Mutations in a minibinder against a Eubacteriales winged helix-turn-helix protein

The binder covered a surface made of a short stretch of β-strand, the loop next to it and a neighbouring helix, where charged side chains surround a few small or hydrophobic ones. This surface belongs to a winged helix-turn-helix domain-containing protein from Eubacteriales, and the sequence used may represent just one of its domains. All structures and outcomes described here came from computational prediction, not from experiment.

Target sequence: MNKVEVKAYLDNVEVLLTAGEYKLLLSLMENKNRAMTRTKLLEMLWDVDGNFVNDNTLTVTIKRLREKLKNPPCIKTLRGIGYRMEDS

Starting binder, 66 residues: SPPNYYNPTEEDVRDVIDYLKEMARKGKKKEALEEFENILEDMREAGVDPKLIRMIKRGKEEVAAQ

Structure prediction before any mutation:
């Protein structure tokens, strides 16, 4: 799975993501197998068009991303740290 | 149940420490120290392995001493 295919080919079904959800997915994919703190993810999302994503919005965005992707096992919550996407 | 909640590994903790040290090196020492403390607080609340908490504490001390 690569960045281009995430929008078109996940589960062989097209998935419509908001801009925030898409950028979050890309941030995780670009940093596969590395722990991403909540602050690091917020900073990466903050660089996008001036809209601030706060900590509560990140939690909701992760939840919605997981739901849209049918709860993929590769997106893991790391207790006390943040999130990690693994190779599936 | 919480199906996607995992204990961090030592490698996860090293990744975090490396990121915060880089943040401090780039002139954001105060922000890095604040994030170290936020993570420590969260790890203590989550009941994470004390070894991992000590690793984060050591990383914070190293940054504070810069």
């Amino acid at each position: 799975m690569n960045k281009v295919e995430v929008k078109a080919y996940l589960d062989n079904v097209e998935v419509l993501l908001t801009a925030g959800e898409y950028k979050l997915l890309l941030s995780l994919m670009e940093n596969k197998n590395r722990a991403m703190t909540r602050t690091k993810l917020l900073e990466m999302l903050w660089d996008v068009d001036g809209n601030f994503v706060n900590d509560n919005t990140l939690t909701v965005t992760i939840k919605r991303l997981r739901e849209k992707l049918k709860n993929p096992p590769c997106i893991k919550t790391l207790r006390g740290i943040g999130y990690r996407m693994e190779d599936s | 149940s919480p199906p996607n909640y995992y204990n961090p590994t030592e490698e996860d903790v090293r990744d975090v420490i490396d990121y915060l040290k880089e943040m401090a090196r780039k002139g954001k020492k105060k922000e890095a120290l604040e994030e170290f403390e936020n993570i420590l607080e969260d790890m203590r609340e989550a009941g994470v392995d004390p070894k991992l908490i000590r690793m984060i504490k050591r990383g914070k001390e190293e940054v504070a001493a810069q």

In the starting model, the binder's N-terminal loop formed backbone hydrogen bonds with target Thr77 and Arg79. Its first helix lay across target Ala35, Thr37, Leu78 and Ile81, and its second met target Thr39 and Gly80. Each mutant was built from, and compared with, the best design up to that point, called the reference. Below, residues belong to the binder unless marked as the target's.

Tyr19Trp changed a first-helix residue that lay against target Lys40 and hydrogen-bonded to target Glu43. The modelled interface improved, and this mutant became the reference. The tryptophan gave up the hydrogen bond but contacted target Thr37, Thr39 and Lys40. Its broader ring probably gained more by covering these side chains than the tyrosine hydroxyl had provided.

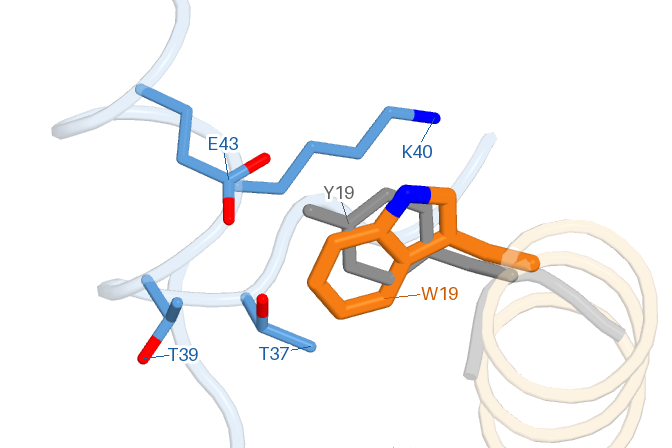
Tyr19Trp beside target Thr37, Thr39, Lys40 and Glu43, with the old side chain gray, the new one orange and target residues blue. The close-ups each come from a single predicted structure, whose polar contacts are dashed; the text goes by what most predictions agree on, which may be fewer bonds.

Asn4Arg+Glu35Asp altered a loop residue whose backbone paired with target Thr77 and a second-helix residue that touched and hydrogen-bonded to target Thr39. The predicted effect was strongly negative. Both replacements kept those interactions, but contacts disappeared elsewhere: Pro8 with target Arg79, Asp15 with the target Ala35 backbone, and Trp19 with target Thr37. The binder may have shifted, though neither mutation could be singled out.

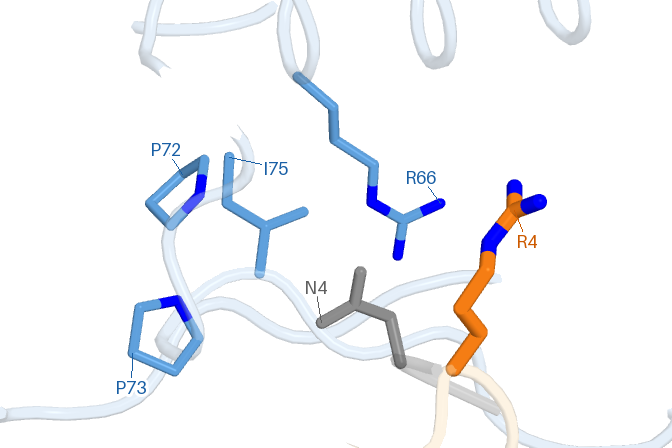
Asn4Arg with target Arg66, Pro72, Pro73 and Ile75.

Asn7Val replaced a loop side chain that hydrogen-bonded to target Arg79. The modelled interface deteriorated sharply. Valine only grazed the arginine, and although Tyr6 gained a hydrogen bond to target Lys76, Asp15 lost its hold on target Arg34 and Ala35. Valine has no side-chain acceptor to offer an arginine, which may have loosened the loop.

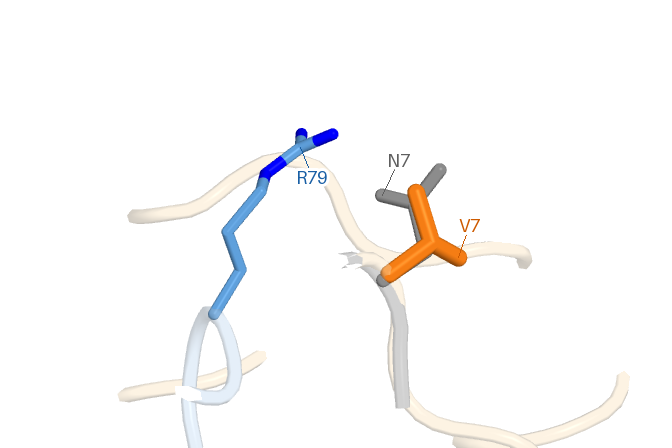
Asn7Val with target Arg79.

Asn7Arg exchanged the same hydrogen-bonding partner of target Arg79 for a long, basic residue. This was predicted to be highly deleterious. The binder could not be placed with confidence, so no new contacts could be assigned. Like valine, arginine lacks the acceptor, and it would also bring like charges together.

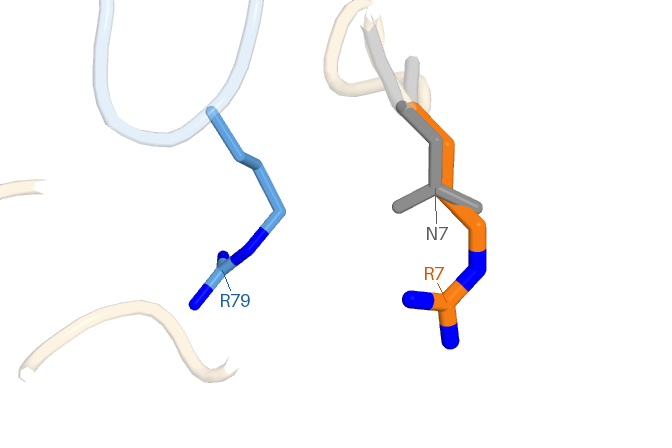
Asn7Arg with target Arg79.

Asn4Gly+Asp12His+Val48Leu involved the backbone partner of target Thr77, a first-helix aspartate, and a loop valine resting on target Arg79. The aspartate had touched target Ala35 and Leu78 and formed a salt bridge with target Arg84. The predicted effect was markedly negative, and no reliable binding pose emerged. Loss of the salt bridge was a plausible cause, but the three mutations were not separated.

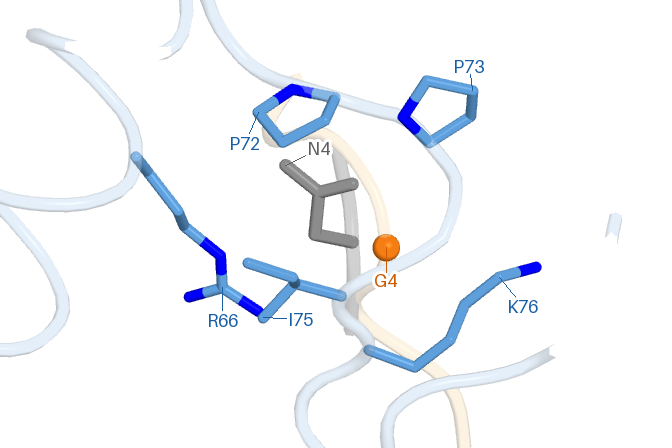
Asn4Gly with target Arg66, Pro72, Pro73, Ile75 and Lys76.

Lys28Arg+Val48Ile changed two loop residues: a lysine with no consistent target contact and the valine against target Arg79. The pair was predicted to be beneficial and was carried forward as the reference. Arg28 formed a salt bridge with target Glu43, while Ile48 stayed on target Arg79. Ala46 stopped packing against that arginine, and Glu31 now lay near the similarly charged target Glu43. The new ion pair offered a likely explanation, although the isoleucine may have contributed.

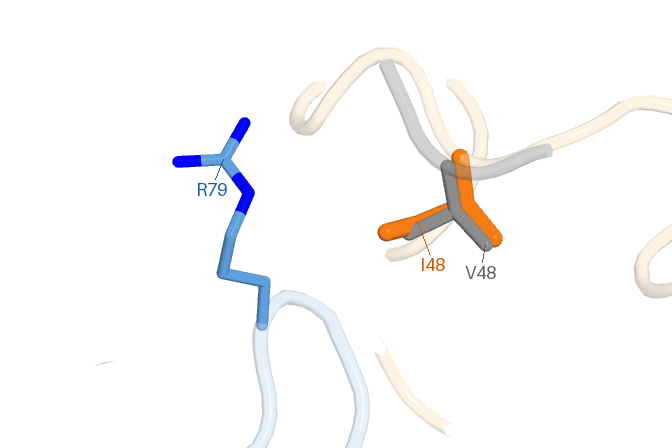
Val48Ile with target Arg79.

Tyr6Glu replaced a loop residue whose ring lay on target Lys76 and whose backbone bonded to target Thr77 and Arg79. It was predicted to be neutral, and the reference was retained. Glutamate preserved these contacts and added salt bridges to target Lys76 and Arg84, while Asn4 picked up contacts with target Pro72, Pro73 and Lys76. Repulsion from nearby target Glu86, along with loss of the ring, may have cancelled the gains.

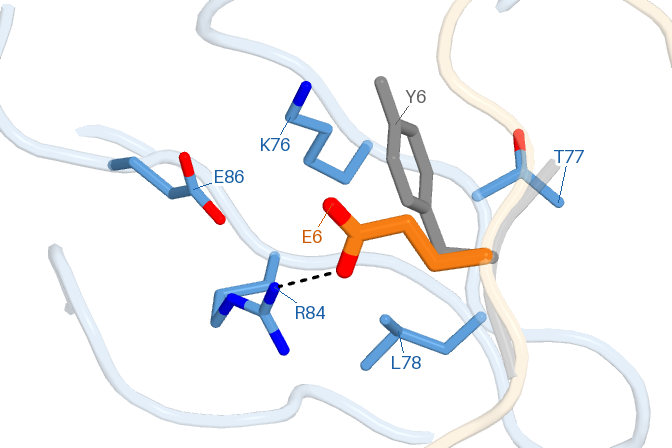
Tyr6Glu with target Lys76, Thr77, Leu78, Arg84 and Glu86.

Asp12Ile+Asp15Trp substituted two first-helix acids. Asp12 had bridged to target Arg84, and Asp15 had touched target Arg34 and hydrogen-bonded to the target Ala35 backbone. The modelled interface deteriorated severely, leaving the binder's position uncertain. Neither hydrophobic replacement could supply a carboxylate's interactions, which probably mattered on this basic patch.

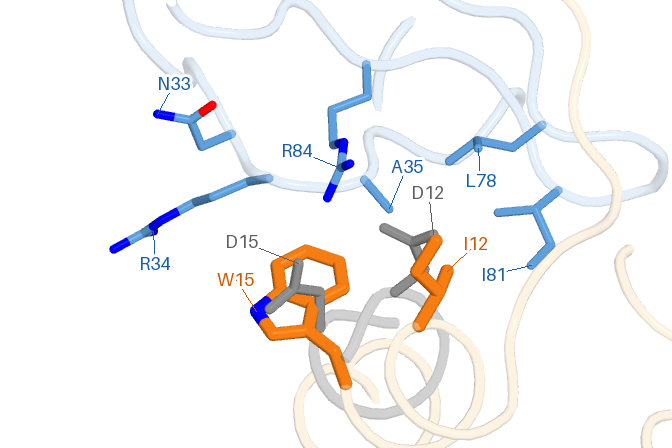
Asp12Ile and Asp15Trp with target Asn33, Arg34, Ala35, Leu78, Ile81 and Arg84.

Tyr6Ser+Asp15Glu shortened the side chain on target Lys76 and lengthened the one at target Arg34 and Ala35. The predicted effect was negative. Ser6 kept only the backbone bonds, and Glu15 merely brushed its neighbours, without the hydrogen bond. Asp12 also left target Leu78, and Trp19 left target Thr37. Lost packing at position 6 or a poor fit at position 15 could have been responsible; keeping the charge did not keep the aspartate's contacts.

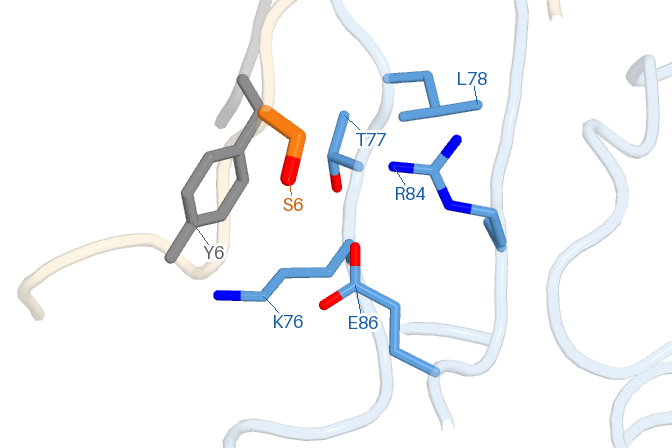
Tyr6Ser with target Lys76, Thr77, Leu78, Arg84 and Glu86.

Asn4Asp+Ala46Pro changed two residues that bonded through their backbones, to target Thr77 and Arg79 respectively. The combination was predicted to be strongly deleterious. Both bonds survived and Glu45 gained a salt bridge to target Arg79, but Asp15 lost its bond to target Ala35. These contacts did not readily explain so large a decline, though proline may have strained the second helix.

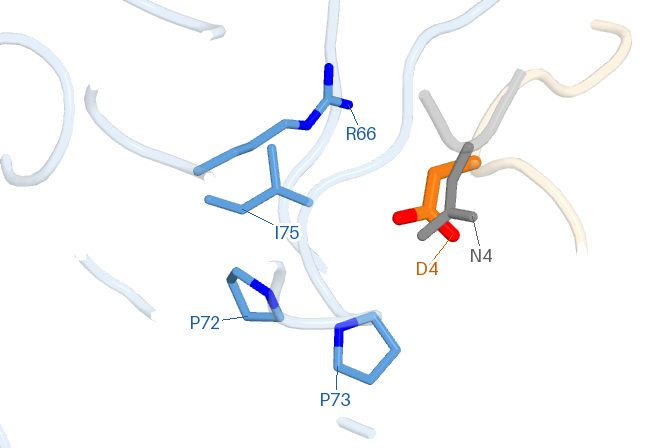
Asn4Asp with target Arg66, Pro72, Pro73 and Ile75.

Tyr6Glu+Lys51Arg combined replacement of the ring on target Lys76 with a change in the third helix, where the lysine had no steady partner on the target. The modelled interface scarcely changed in quality, so the reference stood. Glu6 again bridged to target Lys76 and Arg84 while lying near target Glu86. Arg51 found no lasting contact, consistent with its adding little.

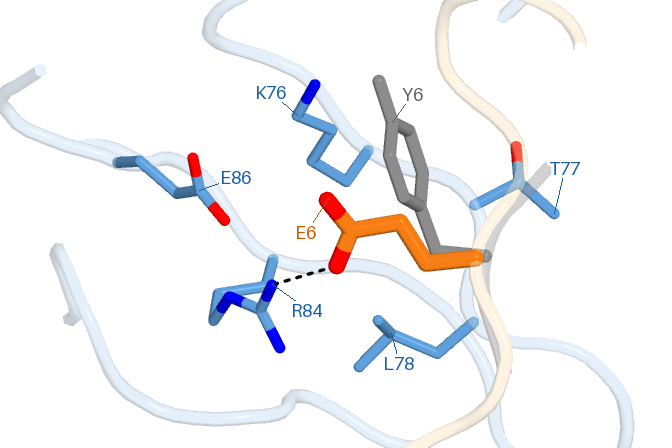
Tyr6Glu with target Lys76, Thr77, Leu78, Arg84 and Glu86.

Asp15Phe+Ile48Asp replaced the hydrogen-bonding partner of target Ala35 and the hydrophobic residue on target Arg79. The modelled interface deteriorated. Phe15 lay against target Arg34 and Ala35 without the hydrogen bond, and Asp48 hardly reached target Arg79 and Gly80, forming no salt bridge. Met43 took over from Val16 on target Ile81, while Ala46 traded its bond to target Arg79 for packing. Either mutation might have unsettled the fit.

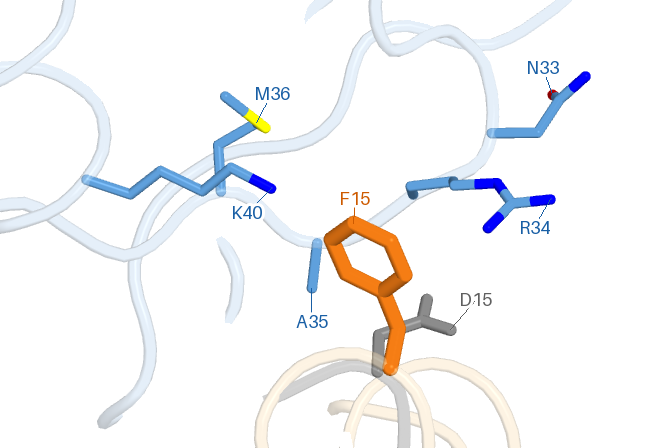
Asp15Phe with target Asn33, Arg34, Ala35, Met36 and Lys40.

Asp12Met+Ile39His altered the salt-bridge partner of target Arg84 and a second-helix residue only lightly touching target Thr37 and Gly80. The predicted effect was very negative, with no dependable placement of the binder. Methionine could not retain the ion pair, and histidine may also have disturbed packing between the binder's helices.

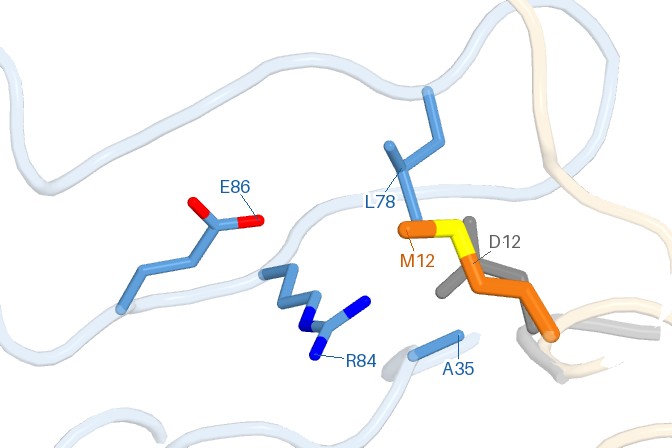
Asp12Met with target Ala35, Leu78, Arg84 and Glu86.

Asp12Gln+Val16Phe changed the same aspartate together with the valine seated on target Thr37 and Ile81. This mutant was predicted to be severely deleterious, and its pose was again unresolved. Glutamine is polar but uncharged, and phenylalanine may have been too large for the valine's space. Every replacement of Asp12 had thus accompanied an uncertain pose, which suggested a need for its charge, although none was tested alone.

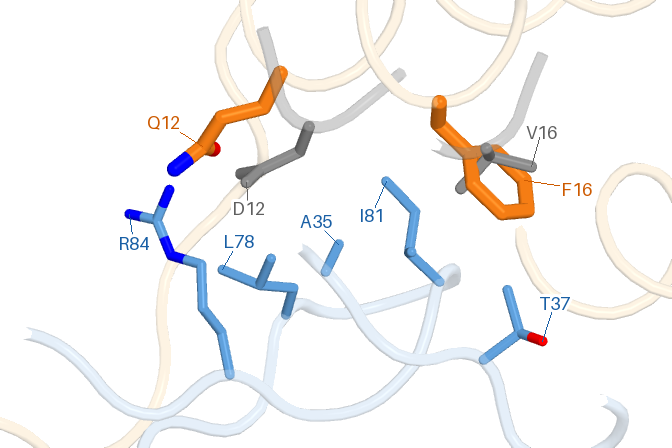
Asp12Gln and Val16Phe with target Ala35, Thr37, Leu78, Ile81 and Arg84.

Asn4Gly+Glu31Phe+Glu45Lys changed the backbone partner of target Thr77 and two second-helix glutamates. Glu31 had sat near target Glu43, whereas Glu45 had no stable target contact. The predicted effect was positive, and all three mutations entered the reference. Gly4 kept the backbone bond, Phe31 packed against target Thr39 and Glu43, Lys45 stayed unengaged, and Asp15 gained packing on target Ala35. Replacing a charge repulsion with an aromatic contact was the most apparent explanation, but it was not isolated. The result also suggested that Gly4 alone had not undone the earlier triple mutant.

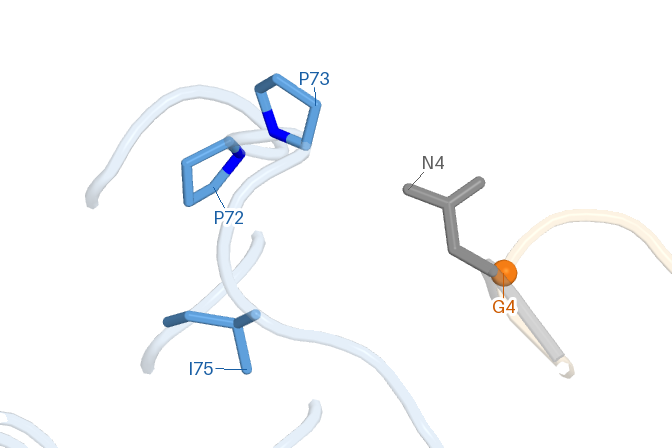
Asn4Gly with target Pro72, Pro73 and Ile75.

Tyr6Lys put a positive charge in place of the ring lying on target Lys76. It was predicted to be deleterious. Lys6 kept the backbone bonds, touched target Lys76 and Leu78 and bridged to target Glu86, but it also approached target Arg84, and Asp15 lost its packing on target Ala35. Since glutamate had been tolerated here, the basic neighbours probably outweighed the acidic one.

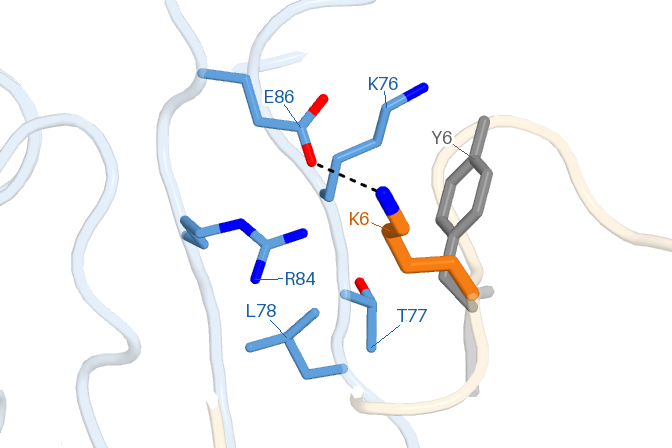
Tyr6Lys with target Lys76, Thr77, Leu78, Arg84 and Glu86.

Asp15Leu+Glu35Asn substituted the aspartate at target Arg34 and Ala35 and the glutamate bonded to target Thr39. The modelled interface deteriorated greatly. Asn35 kept the threonine contacts, but Leu15 touched only target Arg34, and Trp19 lost target Thr37. The missing bond to the target Ala35 backbone was a plausible cause, though shortening residue 35 had also featured in an earlier large decline.

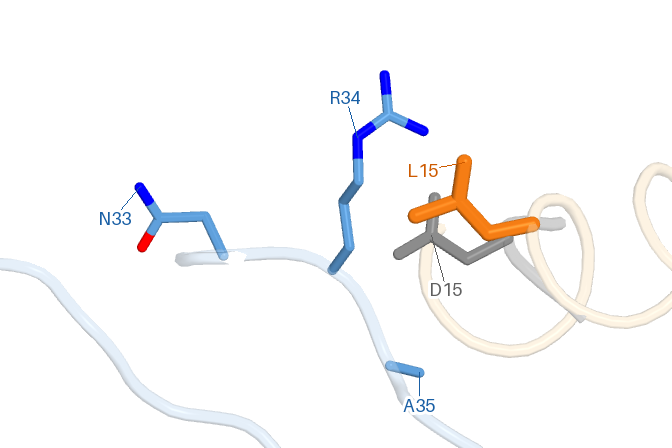
Asp15Leu with target Asn33, Arg34 and Ala35.

Tyr6Glu, now on the reference containing Phe31, again replaced the ring on target Lys76. The predicted effect was negligible, and tyrosine was kept. Glu6 maintained the backbone bonds, touched target Lys76 and Leu78, and bridged to target Lys76 and Arg84. As before, proximity to target Glu86 may have offset these attractions.

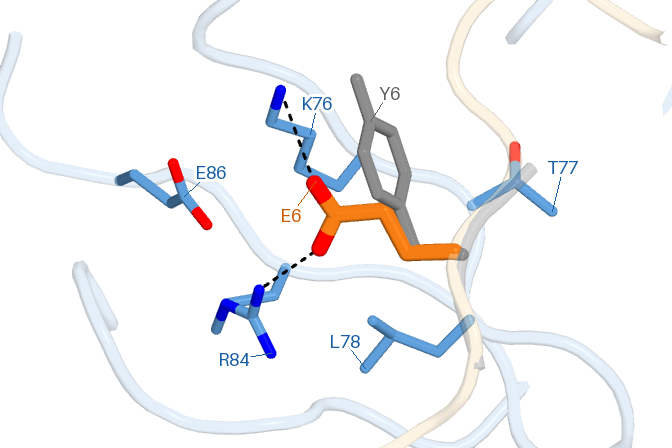
Tyr6Glu with target Lys76, Thr77, Leu78, Arg84 and Glu86.

The best design overall was Asn4Gly+Tyr19Trp+Lys28Arg+Glu31Phe+Glu45Lys+Val48Ile. Its interface was modelled with confidence and was predicted to be far better than that of the starting binder.

Final binder: SPPGYYNPTEEDVRDVIDWLKEMARKGRKKFALEEFENILEDMRKAGIDPKLIRMIKRGKEEVAAQ

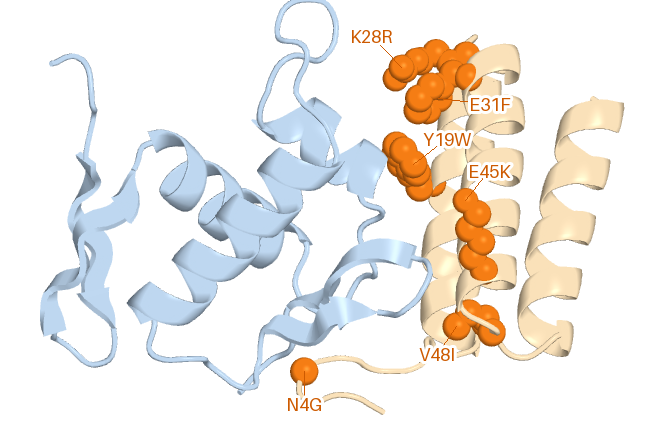
The whole final complex, with the target pale blue, the binder pale orange and side chains that differ from the start shown as orange spheres.

Taken together, the predictions favored a binder that preserved its polar anchors. These were the backbone pairing of positions 4 and 6 with the target strand, an acceptor such as Asn7 for target Arg79, Asp12 opposite target Arg84, and the short Asp15 bonded to the target Ala35 backbone. Around them, Tyr5, Pro8, Val16, Met43 and Ile48 supplied packing, and Glu35 bonded to target Thr39. Position 6 accepted tyrosine or glutamate about equally. The favored additions clustered on the target helix bearing Thr39, Lys40 and Glu43: a broad aromatic ring at 19, arginine at 28 and phenylalanine in place of an acid at 31. Of these, only Trp19 was tested alone.

The predictions disfavored lysine at 6 and valine or arginine at 7. With less certainty, because other mutations accompanied them, they also argued against replacing Asp12 or Asp15, shortening Glu35, and placing proline at 46 or an acid at 48.